Researcher: How does a nanobody grip a surface that mixes strands and helices, where backbone groups need hydrogen bonds, nonpolar side chains need cover and charges need partners? The target is Rpo11, a subunit of archaeal DNA-directed RNA polymerase.

Target sequence: MEIKVLENEKNRLRFEIVGGSHTLANMITKELWNEGDVTVSGYNLMHPQTQNIVILLETTKKDPKKVLLETLSSIKKKNTEFKTQFAKAMK

Starting nanobody, numbered sequentially: EVQLVESGGGLVQPGGSLRLSCAASGFTISDKAMSWVRQAPGKGLEWIGTILTDGSTYYNPSLKSLVTISRDNSKNTLYLQMNSLRAEDTATYYCAASDFEGVAKGGGYFEYWGQGTTVTVSS

Structure prediction before any mutation:
Amino acid sequence: MEIKVLENEKNRLRFEIVGGSHTLANMITKELWNEGDVTVSGYNLMHPQTQNIVILLETTKKDPKKVLLETLSSIKKKNTEFKTQFAKAMK
Amino acid sequence: EVQLVESGGGLVQPGGSLRLSCAASGFTISDKAMSWVRQAPGKGLEWIGTILTDGSTYYNPSLKSLVTISRDNSKNTLYLQMNSLRAEDTATYYCAASDFEGVAKGGGYFEYWGQGTTVTVSS
């Protein structure tokens, strides 16, 4: 997996995930929408044969890079909670 | 050729309900992100909501309690249910489609548009 930054502006971040998946992009862009400052969140499949995914994120005030990193931390936290609850249920 | 045709507009009394339809042709409706957008007379475009390819729905927060977006894949048709209509809901309502799998509050990421159907809320 490789990340290529296409646009990096005050309120706009566009980047490509080379070797990514629509499942990963879908999860990230849906979680981004939970942030109230986000005005645009979504993705396109730019190269179906190579499965290159382009994510676009726009905000009103917050730094899109920070918003994305916080979103990734939130996803990691949810995964950890699921693991904890599943282990607890197996007792 | 992608085409979108809205219908179901008309005159409705305040407090009434109305369901708009958008018939799609040239593509399978579940393969694109589908949106409703409206334009009141003399105003800019206002995003109402979006249904993504997996059926997830997202709404303009100011309209969330008043509208519901759905689709019927067997009829290749998108719907907008509107309840508790007010005079400020008078507008031309547009159906839109995009290969961008996402939500945009500004409404500026839609490649295909219908001609619109007019809703007038008046006593």

Modeller: All structures and outcomes here are computed predictions, not measurements. Each trial mutates the working design, meaning the best nanobody so far.

Researcher: In the binder's CDR3 loop, what about glutamine in place of Phe100 and methionine in place of Glu101? The phenylalanine covers target Val40 through Asn44 and Leu56; the glutamate rests against target Tyr43, their backbones hydrogen-bonded.

Modeller: The pair underperforms badly in silico, with no reliable binding geometry. Losing the ring's broad contact is a likely cause, though the mutations are not separated.

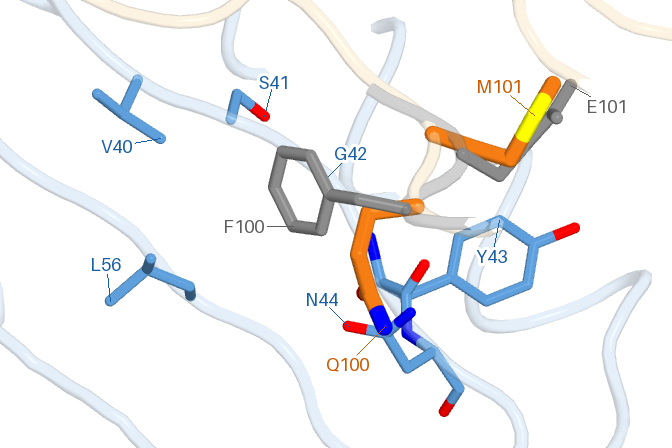
Gln100 and Met101 overlaid on the earlier pose near target Val40, Tyr43 and Leu56, with old side chains gray, new ones orange and target residues blue. Here and below, any dashes link polar atoms that lie close in one sampled model; the discussion ignores those that don't recur across predictions.

Researcher: And glutamine in place of Glu101 alone, beside target Tyr43?

Modeller: Predicted binding is essentially unchanged, so the working design stays. Glutamine keeps both interactions, suggesting that the negative charge is dispensable.

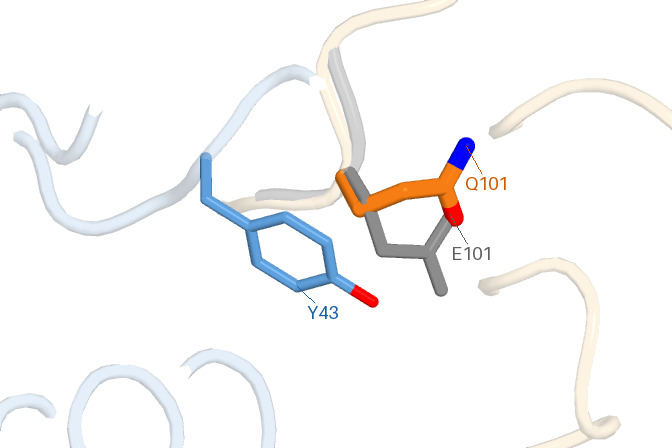
Gln101 with target Tyr43.

Researcher: What about lysine in place of Tyr58, in CDR2, and lysine in place of Val103, in CDR3? Both original residues lean on target Trp33, and the valine pairs backbones with target Ser41.

Modeller: This is predicted to bind far more weakly, and its placement is uncertain. Disturbed packing around the tryptophan could be responsible, through either mutation.

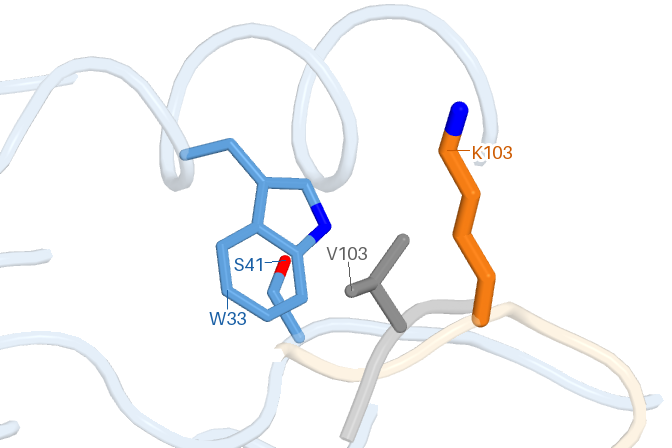
Lys103 with target Trp33 and Ser41.

Researcher: Consider glutamine in place of Gly102 and isoleucine in place of Ala104. In CDR3, the glycine grazes target Ser41 and Gly42, while the alanine meets target Val40.

Modeller: In silico it underperforms heavily, yielding no dependable complex. The loop may need glycine's small size or flexibility, though isoleucine could also interfere.

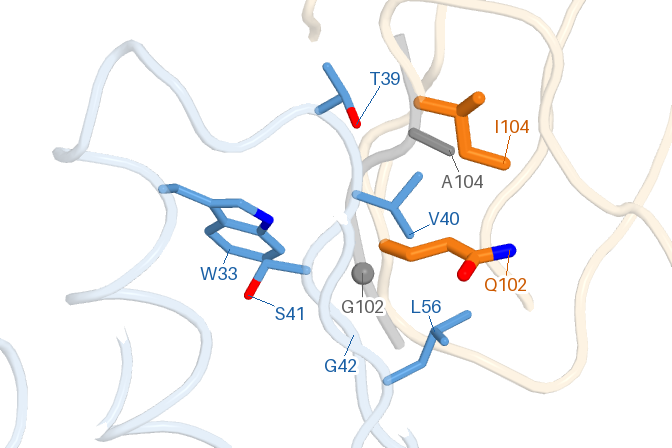
Gln102 and Ile104 with target Val40, Ser41 and Gly42.

Researcher: How about methionine in place of Asp99 and glutamate in place of Phe100? The CDR3 aspartate has a backbone hydrogen bond with target Asn44, within the patch under the phenylalanine.

Modeller: Much weaker binding is predicted, without a credible pose. Burying a charge near target Val40 and Leu56 would plausibly be costly.

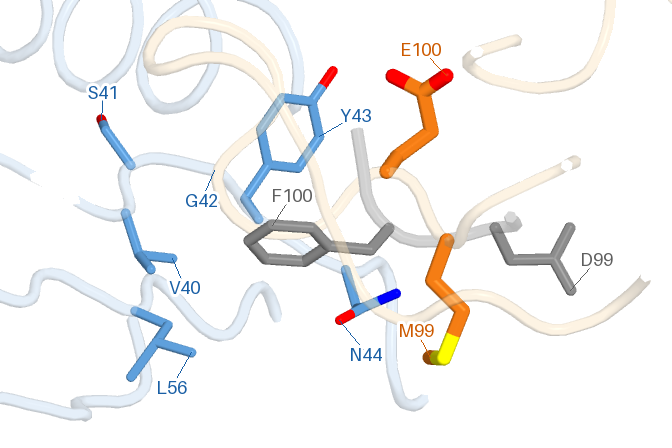
Met99 and Glu100 overlaid on the earlier pose near target Val40, Asn44 and Leu56.

Researcher: What of asparagine in place of Tyr58 and leucine in place of Ala104, which contact target Trp33 and Val40 respectively?

Modeller: These mutations underperform by a wide margin in silico. No trustworthy arrangement emerges to distinguish lost aromatic packing from crowding by leucine.

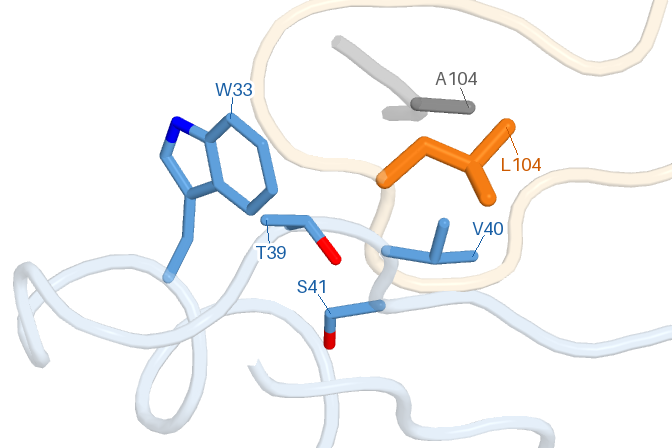
Leu104 overlaid on the earlier pose near target Trp33 and Val40.

Researcher: Take histidine in place of Phe100 and arginine in place of Glu101, both lying against target Tyr43.

Modeller: The variant is predicted to bind much more weakly and cannot be placed reliably. Histidine may be too polar for this patch, but arginine's share is unknown.

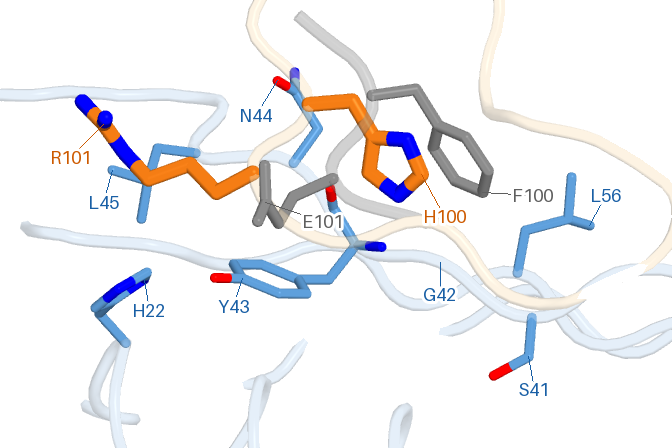
His100 and Arg101 with target His22, Tyr43 and Leu56.

Researcher: What about arginine in place of Val103, which contacts target Trp33 and Ser41?

Modeller: It outperforms in silico and becomes the working design. Arginine retains the packing and backbone bond, and its flat, charged tip may suit the tryptophan ring. Binder Thr53 and Glu101 now touch target Leu45, and binder Asp99 shifts its backbone bond there from target Asn44. Binder Ser56 and Tyr109 lose hydrogen bonds to target Lys30 and Arg12, respectively.

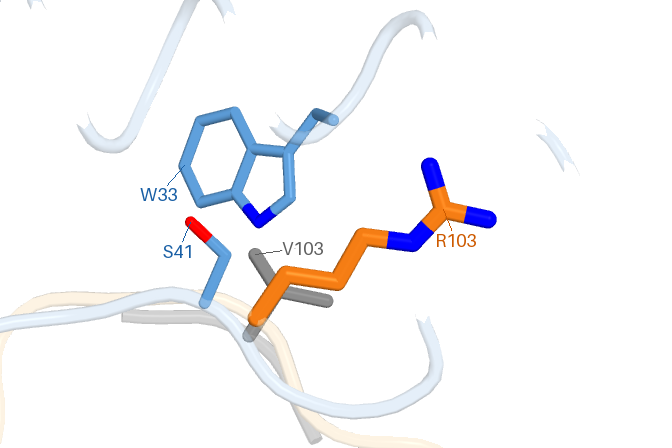
Arg103 with target Trp33 and Ser41.

Researcher: How about serine in place of Asp54 and glutamine in place of Glu101? The CDR2 aspartate forms a salt bridge with target Lys30; the glutamate touches target Tyr43 and Leu45.

Modeller: This is predicted to bind more weakly. Serine finds no lasting partner, and glutamine keeps only target Tyr43. The other new contacts with target Leu45 also vanish, as binder Asp99 returns to target Asn44. Since glutamine is neutral earlier, the missing salt bridge is the likelier cause.

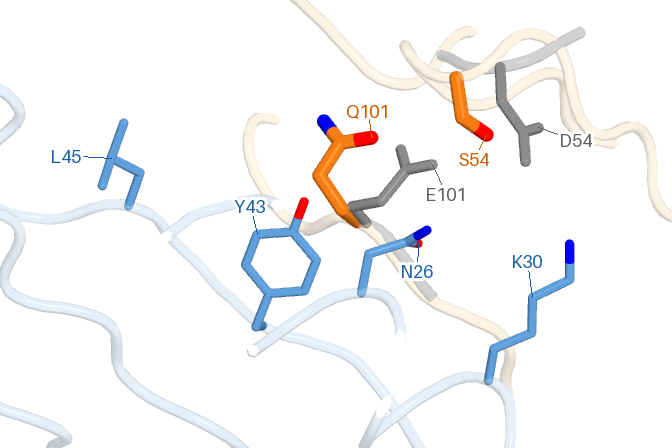
Ser54 and Gln101 with target Lys30, Tyr43 and Leu45.

Researcher: And phenylalanine in place of Leu52, a CDR2 residue nestled against target Trp33?

Modeller: That mutation underperforms in silico. Phenylalanine makes no persistent target contact, so its rigid ring probably fits less well than leucine.

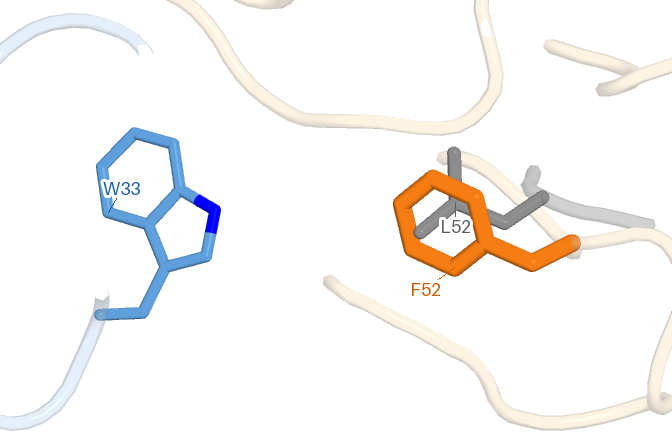
Phe52 with target Trp33.

Researcher: Consider histidine in place of Asp99, whose backbone bonds to target Leu45, and arginine in place of Ala104, against target Val40.

Modeller: Predicted binding weakens sharply, leaving no convincing pose. Either larger side chain might distort CDR3.

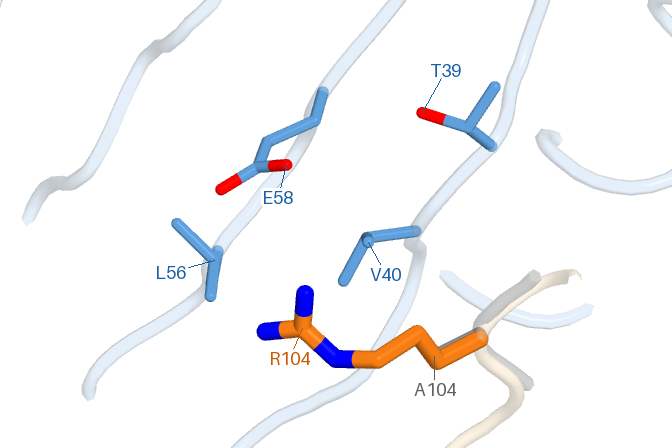
Arg104 with target Val40, Leu56 and Glu58.

Researcher: What about threonine in place of Asp99 and leucine in place of Phe100? The aspartate bonds to target Leu45; the ring covers target Val40, Gly42, Tyr43 and Leu56.

Modeller: Together they underperform severely in silico, and the complex is unresolved. Hydrophobicity without a broad ring may be insufficient, although threonine could contribute.

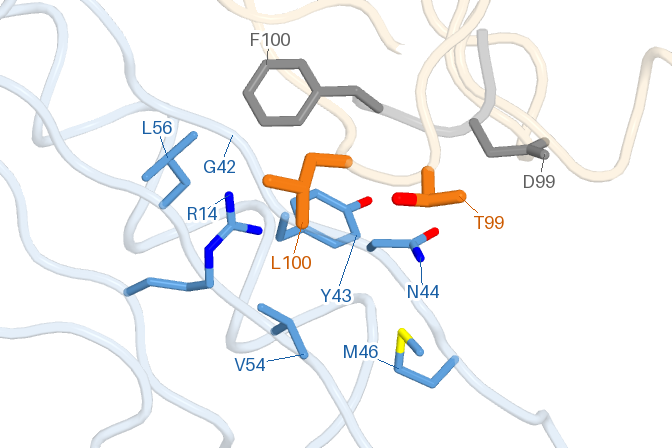
Thr99 and Leu100 with target Tyr43, Asn44 and Leu56.

Researcher: Take isoleucine in place of Asp31, which skims target Leu45 from CDR1, and phenylalanine in place of Asp54, the partner of target Lys30.

Modeller: The design is predicted to bind more weakly. Isoleucine holds no stable contact, while phenylalanine meets target Asn26, which probably fails to repay the lost salt bridge.

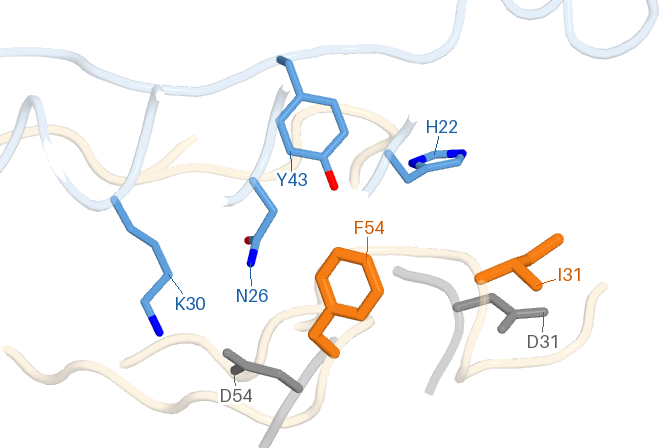
Ile31 and Phe54 with target Asn26 and Lys30.

Researcher: How about asparagine in place of Ser98 and leucine in place of Arg103? The CDR3 serine brushes target Leu45; the arginine engages target Trp33 and Ser41.

Modeller: In silico this underperforms greatly, with no clear placement. Removing arginine may forfeit its benefit, but asparagine could also disturb the loop.

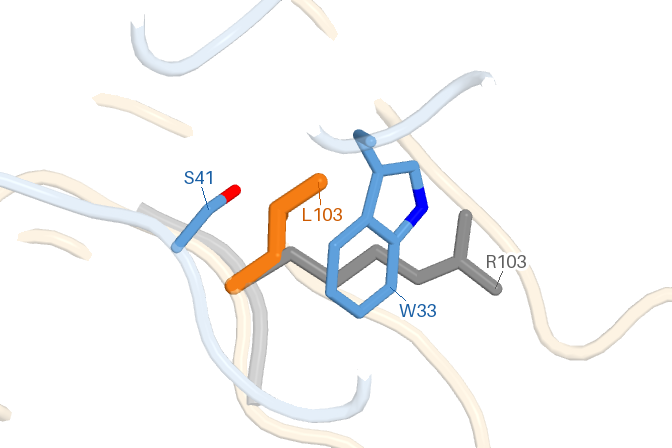
Leu103 with target Trp33 and Ser41.

Researcher: What of aspartate in place of Ser56 and lysine in place of Ala104? The CDR2 serine now scarcely reaches target Lys30, and the alanine sits against target Val40.

Modeller: The pair is predicted to bind more tightly, and both mutations carry forward. Aspartate forms a salt bridge with target Lys30, while lysine preserves the contact with target Val40. The added charge pairing is a plausible explanation, though neither mutation is tested alone.

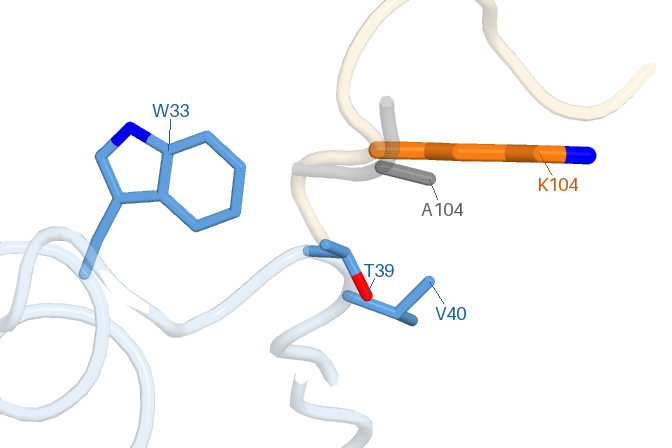
Lys104 with target Trp33, Thr39 and Val40.

Researcher: Consider arginine in place of Thr53, in CDR2, and glutamine in place of Glu101. Both original residues touch target Leu45, and the glutamate also holds target Tyr43.

Modeller: This outperforms in silico, so both join the working design. Arginine lies against target His22; glutamine keeps target Tyr43 but releases Leu45. Binder Asp99 moves its backbone bond to target Asn44, which binder Phe100 touches again. Glutamine's earlier neutrality suggests a role for arginine, but they may act together.

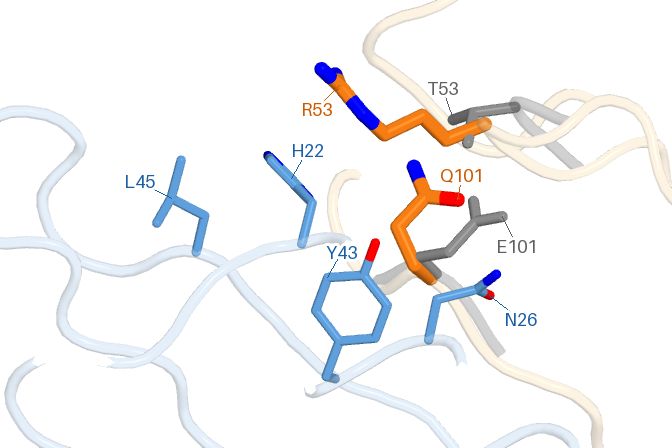
Arg53 and Gln101 with target His22, Tyr43 and Leu45.

Researcher: What about glutamate in place of Gln101, paired with target Tyr43, and proline in place of Gly102, lightly touching target Ser41 and Gly42?

Modeller: Far weaker binding is predicted, with no reliable geometry. Glutamate is tolerated earlier, so suspicion falls on proline, whose constrained backbone could disrupt pairing along the target strand.

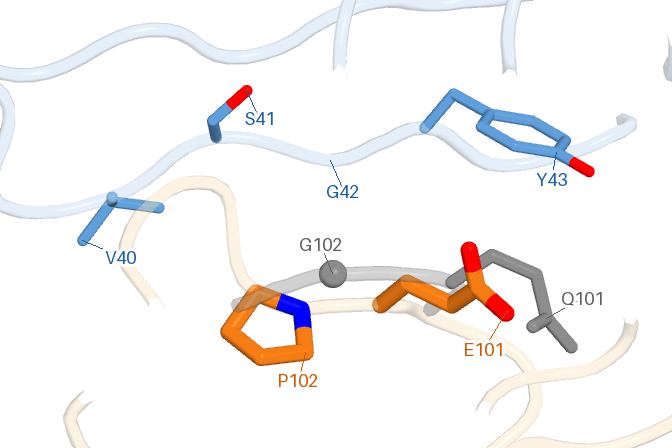
Glu101 and Pro102 overlaid on the earlier pose near target Ser41, Gly42 and Tyr43.

Researcher: And serine in place of Asp54 with leucine in place of Lys104? The aspartate now touches and hydrogen-bonds to target Asn26 besides pairing with target Lys30; the binder's lysine meets target Val40.

Modeller: The combination underperforms drastically in silico and lacks a dependable pose. Losing the aspartate's interactions probably hurts, and the milder setback in the earlier serine trial suggests that leucine may add to the damage.

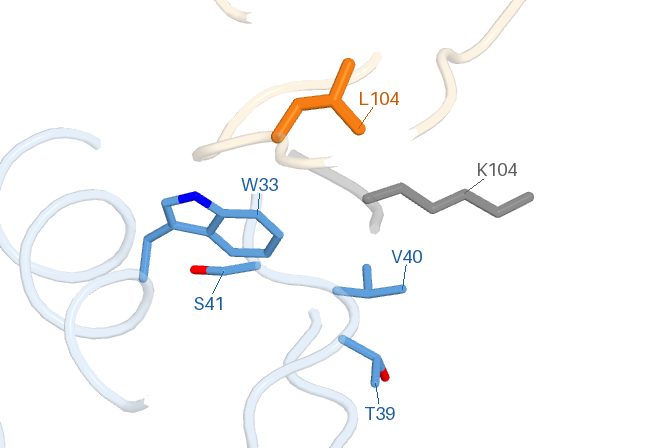
Leu104 with target Trp33 and Val40.

Researcher: Which design is best overall?

Modeller: The working design carrying Arg53, Asp56, Gln101, Arg103 and Lys104. It is predicted to bind far more tightly than the starting nanobody, with a confidently modelled interface.

Its sequence: EVQLVESGGGLVQPGGSLRLSCAASGFTISDKAMSWVRQAPGKGLEWIGTILRDGDTYYNPSLKSLVTISRDNSKNTLYLQMNSLRAEDTATYYCAASDFQGRKKGGGYFEYWGQGTTVTVSS

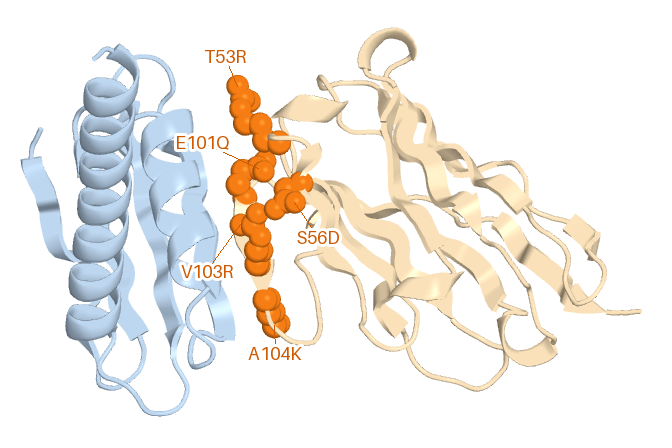
The final complex, with the target pale blue, the binder pale orange and side chains that differ from the start as orange spheres.

Researcher: What does this target want from a binder?

Modeller: The predictions favor a CDR3 that pairs with the target's backbone, joining binder Gln101, Arg103 and Lys105 to target Tyr43, Ser41 and Thr39. Along that loop, they favor a broad aromatic ring at position 100 over target Val40 and Leu56, and arginine at 103 against target Trp33. Binder position 101 accepts glutamate or glutamine. In CDR2, they favor aspartates at 54 and 56 facing target Lys30, leucine over phenylalanine at 52, and probably arginine at 53 beside target His22.

They argue against replacing binder Asp54, Tyr58, Asp99, Phe100 or Gly102. Binder position 104 accommodates lysine, so size alone cannot explain the poor variants carrying leucine, isoleucine or arginine there. These warnings rest on paired mutations, which leaves each residue's share uncertain.